Student: The binder covers a mostly helical surface of bacterial inosine-5'-monophosphate dehydrogenase, where hydrophobic side chains lie among charged ones.

The target sequence is: MQSTTVKDWMKDLVVFINPDATVTEGLALMRHRYSDSLIIEKTSDNAAYGIVTSIDISDKIVAQGKNPAETKMRELMVSPVITVPLNMVIGECADLMLKHHIHHLPVADNSGNIVGMISSSDFLVVAEAMGTNFKERSLH

The starting minibinder, 64 residues long, is: DNFTPRERRILDALLDPVEKAALKHVVAIEKGASEKKISELLAEFEIQRYKYEKALNYYERLNQ

Predicted complex (target, then binder):
Amino acid sequence: MQSTTVKDWMKDLVVFINPDATVTEGLALMRHRYSDSLIIEKTSDNAAYGIVTSIDISDKIVAQGKNPAETKMRELMVSPVITVPLNMVIGECADLMLKHHIHHLPVADNSGNIVGMISSSDFLVVAEAMGTNFKERSLH
Amino acid sequence: DNFTPRERRILDALLDPVEKAALKHVVAIEKGASEKKISELLAEFEIQRYKYEKALNYYERLNQ
């Protein structure tokens, strides 16, 4: 079986934002960078990254009637963020996402730097590639 | 790309089972499930993807 890891399938463009930025600024950044997630930067007071997704904004801002111009990213973020290493086997990553209902996982290097992002939508491509390989082996 | 909010909700609801089926198929391969089980999960993924793609194509044509 071909060894395939998170590094092989992740997107290496990660979009960061300050925890004191407004949700309005976050939405604008998501649109400009074509991203549905943002990593919330560490501060001197908090050494953990956070994460916010477009779904989180919809659920917490729109559904609750909050003003995005007056709400800060730190108020919506999930922190500390759960990350996966570059060398995690791709199937282990998929299992993690299924078990914990996680749609976005930042990828960290050995130093703890966020170097990529893998999402459940990336597995559409993974599953297509693995399905093609499976069919070819079954047909000889 | 110019979908209404209602159309986006419908498409998102159809996409979720595609993503879950993709994850299950990948997990089955990782865990060394039987060829029969892997084939069933691959078929399920392909069925869900087809349903999503049909809806996507329908709404794209309506918005032209």

How should I read the results?

Tutor: Every structure and change in binding here is computed rather than measured. Each step makes substitutions in the binder and is compared with the best design so far.

Student: The first step is L23V with S39M. Leu23, in helix 1, packs against target Ala94, Met97, Leu98 and Phe123, and Ser39, in helix 2, against target Phe134. What happens?

Tutor: The pair is predicted to destabilize the complex greatly, and no reliable binding arrangement emerges. Valine may underfill the hydrophobic patch, though either substitution could be responsible.

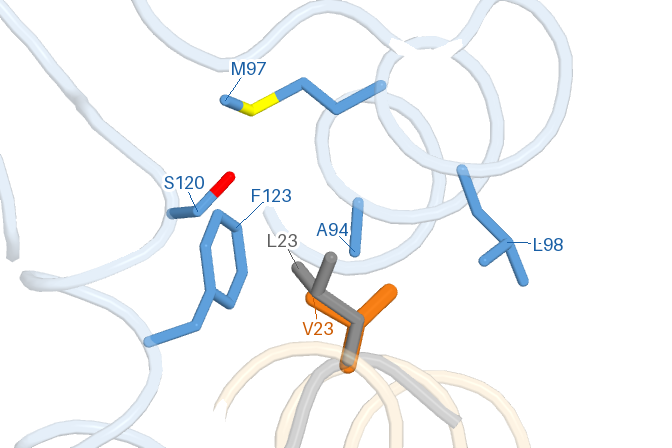
L23V, with the old side chain gray, the new one orange, and target residues including Met97, Leu98 and Phe123 blue. In every panel, a dashed line is a polar contact in that particular model; the text follows the consensus of the predictions, so the two can differ.

Student: What about V27H with I38W? Val27, in helix 1, touches target Ala94 and Asp95, and Ile38, in helix 2, touches target Phe134.

Tutor: The predicted effect is strongly negative, leaving the binder's placement uncertain. One or both rings may be too bulky.

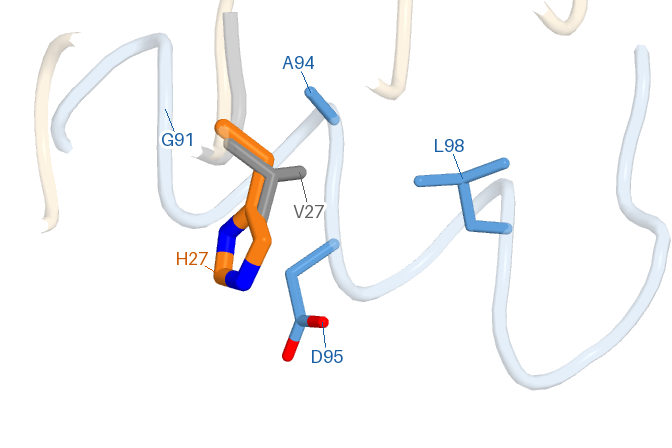
V27H near target Ala94, Asp95 and Leu98.

Student: And E19Y? Glu19, in helix 1, hydrogen-bonds to target Ser120 and touches Ser121.

Tutor: It is predicted to be neutral and is not kept. Tyrosine loses the hydrogen bond but touches both serines and target Leu124, while binder Val18 and Ala22 lose some packing. Gains and losses may cancel.

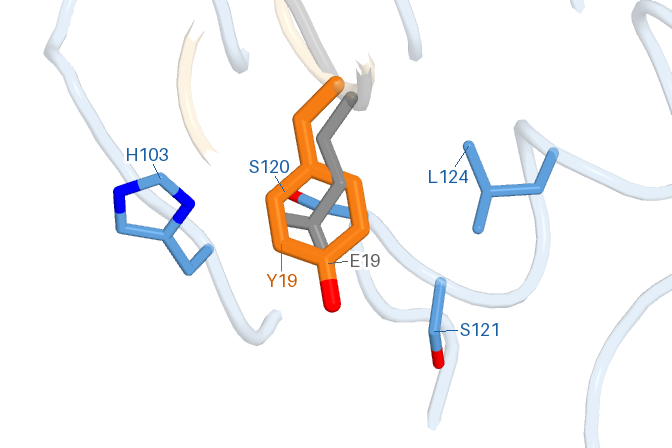
E19Y near target Ser120, Ser121 and Leu124.

Student: Next come V18I and R49K. Val18, in helix 1, contacts target Leu124, and Arg49, in helix 2, forms a salt bridge with target Glu128.

Tutor: Together they are predicted to be deleterious. Both interactions survive, but binder Glu46 now lies near target Glu128, so repulsion may contribute.

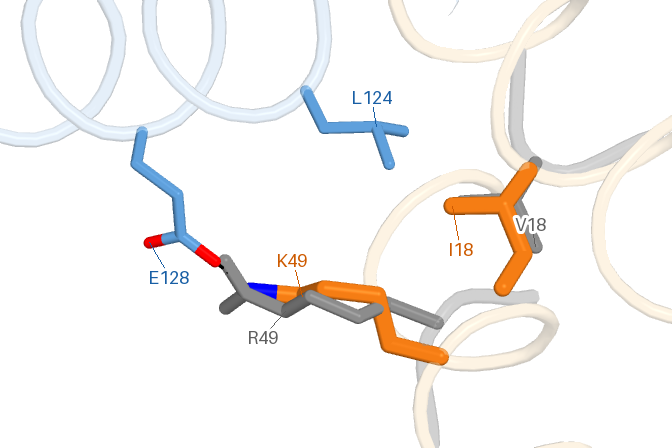
V18I and R49K with target Leu124 and Glu128.

Student: What does E19Q do, at the glutamate bonded to target Ser120?

Tutor: Predicted stability is essentially unchanged, so glutamate stays. Glutamine hydrogen-bonds to target Ser121 and touches Ser120 and Leu124, suggesting that the negative charge is dispensable.

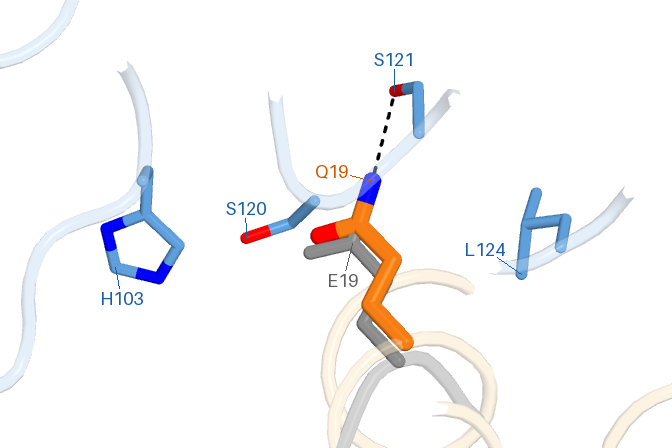
E19Q beside target Ser120, Ser121 and Leu124.

Student: How about K24I with E35D? Lys24, in helix 1, rests on target Leu98, and Glu35, in helix 2, on target Phe134.

Tutor: This step is predicted to stabilize the complex, and both substitutions carry forward. The partners stay the same. Isoleucine may suit a hydrophobic leucine better than lysine does, but its contribution cannot be separated from the aspartate's.

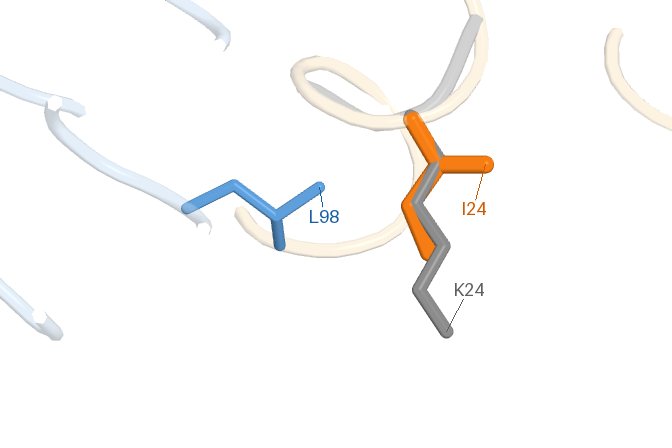
K24I beside target Leu98.

Student: Then E30H? Glu30, in helix 1, touches target Gly91.

Tutor: The predicted effect is strongly positive, giving a new best design so far. Histidine still touches Gly91. In the starting design, Glu30 sits near target Glu92, so removing its negative charge plausibly relieves repulsion.

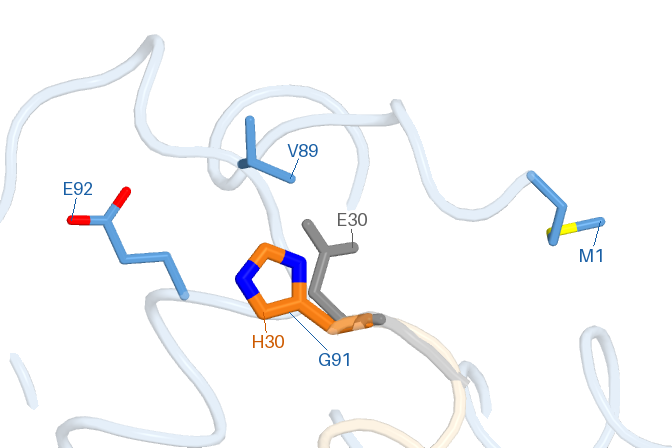
E30H near target Val89, Gly91 and Glu92.

Student: Consider A22M with L42F. Ala22, in helix 1, meets target Phe123 and Leu124, and Leu42, in helix 2, meets target Gly131 and Lys135.

Tutor: They are predicted to be highly deleterious. Phenylalanine keeps the same partners and methionine adds target Ser120 and Ala127, but binder Val18 and Glu19 lose contacts. The added bulk may wedge that stretch away.

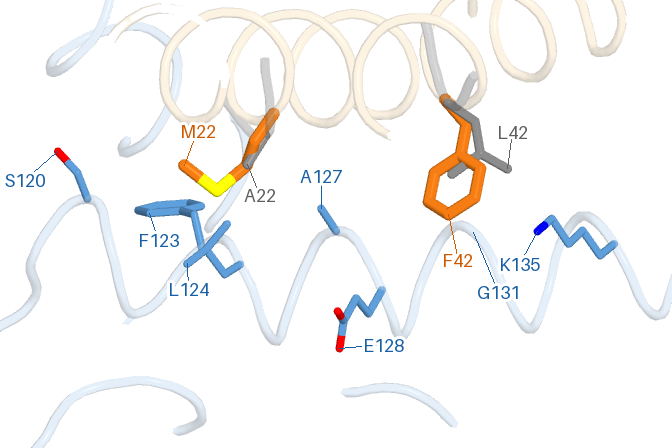
A22M and L42F with target Phe123, Leu124, Gly131 and Lys135.

Student: What of V26P with I38M? Val26, in helix 1, nestles among target Ala94, Phe123, Val126, Ala127 and Met130, while binder Ile38 touches target Phe134.

Tutor: A large destabilization is predicted, with no dependable model of the complex. Proline lacks the backbone hydrogen that a helix needs and may distort this central contact, though methionine could contribute too.

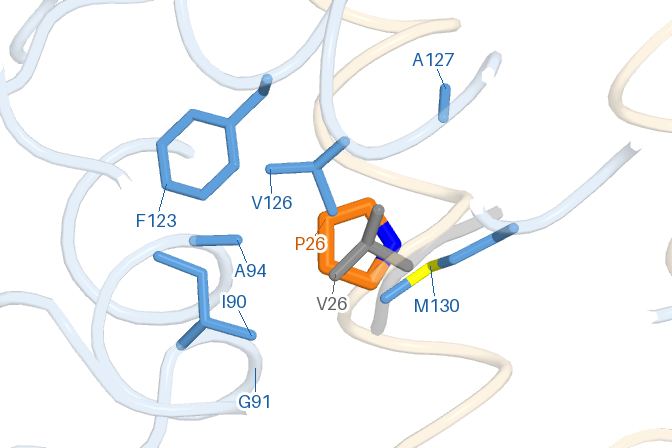
V26P among target Ala94, Phe123, Val126 and Met130.

Student: And V27I with F45M? Val27 contacts target Ala94 and Asp95, and Phe45, in helix 2, contacts target Ala127.

Tutor: Here the predicted effect is negative. Methionine retains Ala127 and isoleucine adds target Leu98. However, binder Ile24 loses Leu98, His25 loses target Met130, and Lys31 loses its salt bridge to target Asp95. Those losses probably outweigh the gain.

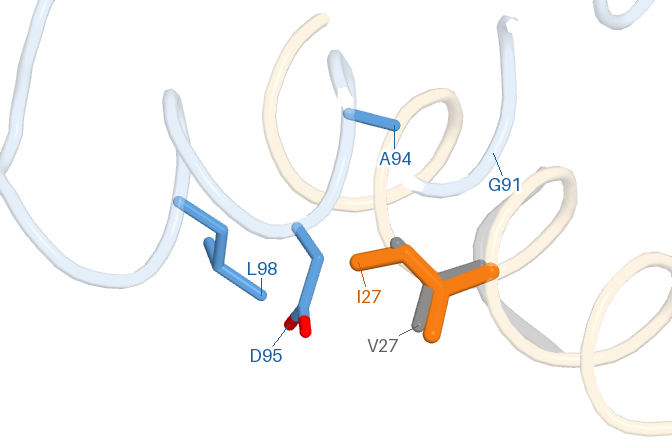
V27I near target Ala94, Asp95 and Leu98.

Student: What about D35Q with R49E? Asp35 lies against target Phe134, and Arg49 pairs with target Glu128.

Tutor: They are predicted to destabilize the complex severely, and the new contacts are uncertain. A likely cause is glutamate facing glutamate where a salt bridge stood, although that substitution is not isolated.

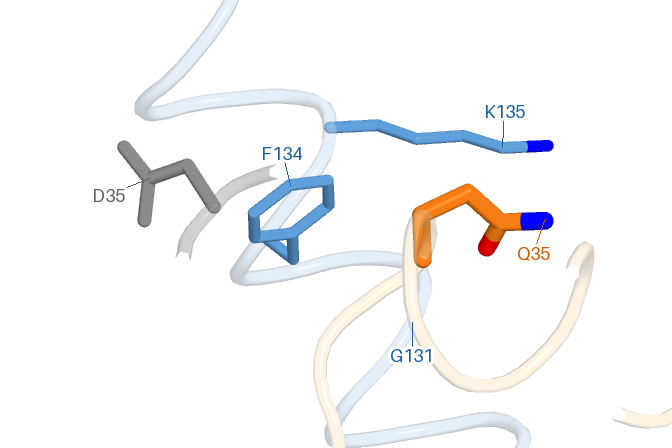
D35Q laid onto the earlier design's pose, near target Gly131, Phe134 and Lys135.

Student: And N57A? Asn57, in helix 2, has no consistent contact with the target.

Tutor: The prediction is neutral, so asparagine stays. Alanine makes no lasting contact either, presumably because it lies outside the interface.

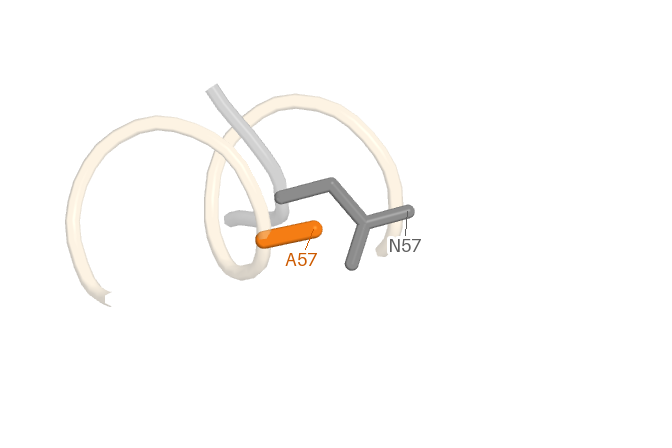
N57A, with no target residue close enough to draw.

Student: How do V27I and I38F fare? Val27 touches target Ala94 and Asp95, and Ile38 touches target Phe134.

Tutor: The combination is predicted to be very deleterious, and the binder cannot be placed reliably. Both side chains grow, so crowding is plausible.

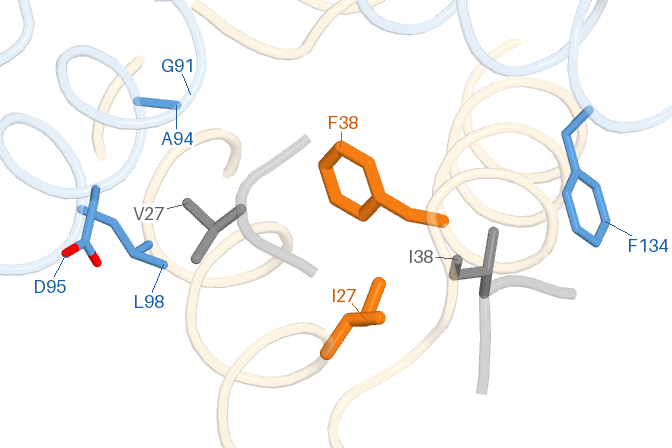
V27I and I38F laid onto the earlier design's pose, near target Ala94, Asp95 and Phe134.

Student: Next is E19R with R49Q. Glu19 now touches target Ser120, Ser121 and Leu124, and Arg49 bridges to target Glu128.

Tutor: The net predicted effect is negligible, and neither is kept. Arg19 retains those partners and hydrogen-bonds to Ser121, while Gln49 only grazes Glu128. A new backbone hydrogen bond between binder Ile29 and target Gln2 may help offset the lost salt bridge.

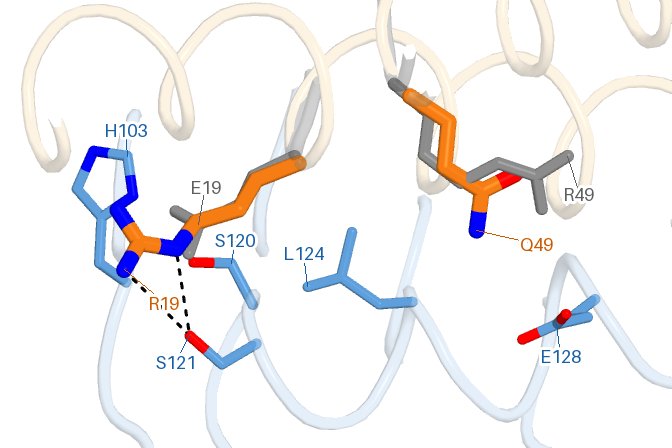
E19R and R49Q with target Ser120, Ser121, Leu124 and Glu128.

Student: What about D35G with S39D? Both original residues lean on target Phe134.

Tutor: These are predicted to destabilize the complex. Both replacements scarcely reach the ring. Glycine has no side chain and may loosen the helix, while aspartate at position 39 may fit poorly.

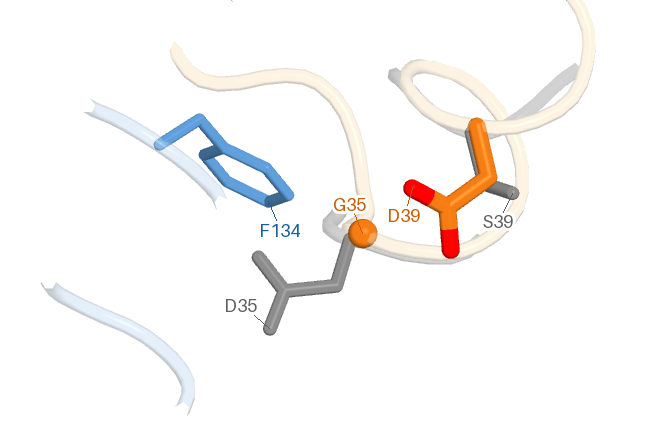
D35G and S39D beside target Phe134.

Student: And P17K with H25F, both in helix 1? Pro17 has no regular target partner, and His25 touches target Met130.

Tutor: The pair is predicted to be beneficial and joins the best design so far. Lys17 gains no steady contact, whereas Phe25 spreads over target Ala127, Met130 and Gly131. Broader hydrophobic packing is a plausible reason, though replacing proline could also affect the helix.

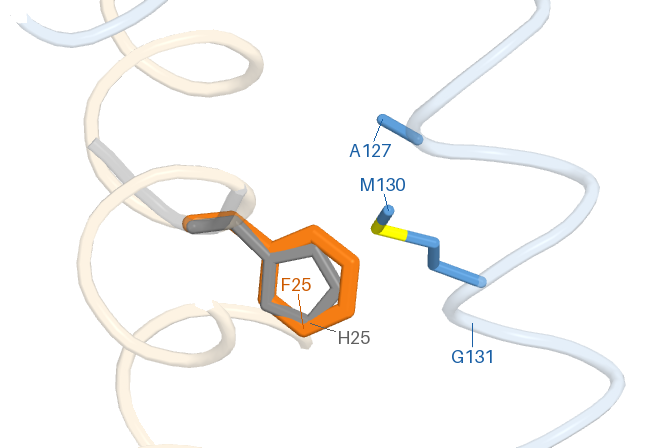
H25F against target Ala127, Met130 and Gly131.

Student: What happens with A22V and I38V? Ala22 touches target Phe123 and Leu124, and Ile38 touches target Phe134.

Tutor: Their predicted effect is negative. Val38 keeps its partner and Val22 adds target Ala127, but binder Val18 and Glu19 lose target Leu124, and Phe45 loses target Glu128. The resemblance to the A22M step suggests that position 22 has little room.

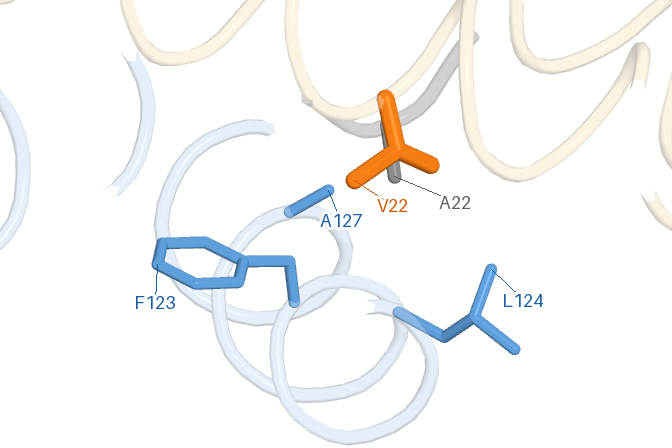
A22V near target Phe123, Leu124 and Ala127.

Student: Which design is best overall?

Tutor: The one carrying P17K, K24I, H25F, E30H and E35D, which is predicted to form a far more stable complex than the start, with a confidently modelled interface.

Its sequence is: DNFTPRERRILDALLDKVEKAALIFVVAIHKGASDKKISELLAEFEIQRYKYEKALNYYERLNQ

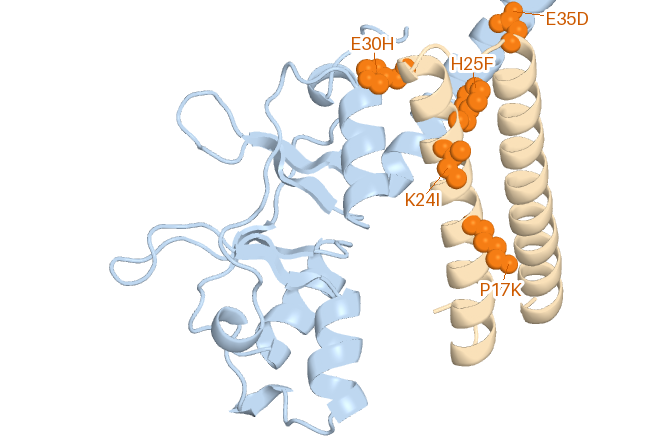
The final complex, with the target pale blue, the binder pale orange and side chains that differ from the start as orange spheres.

Student: So what does this target want from a binder?

Tutor: The predictions favor a hydrophobic face on helix 1, with binder Leu23, Val26 and Val27 covering the patch around target Ala94, Leu98 and Phe123, and a small alanine at position 22. Ile24 and Phe25 appear to extend that face, though each arrives with another substitution. The clearest single preference is histidine over glutamate at position 30, near target Glu92. Position 19 accepts varied side chains.

On helix 2, the favored design keeps Asp35, Ile38 and Ser39 around target Phe134, with hydrophobic Leu42 and Phe45 alongside. Binder Lys31, Glu46 and Arg49 pair with target Asp95, Lys135 and Glu128, respectively.

Although the evidence comes from paired substitutions, the predictions argue against extra bulk at positions 22, 27 and 38, a shorter side chain at 23, proline at 26, and a negative charge at 49.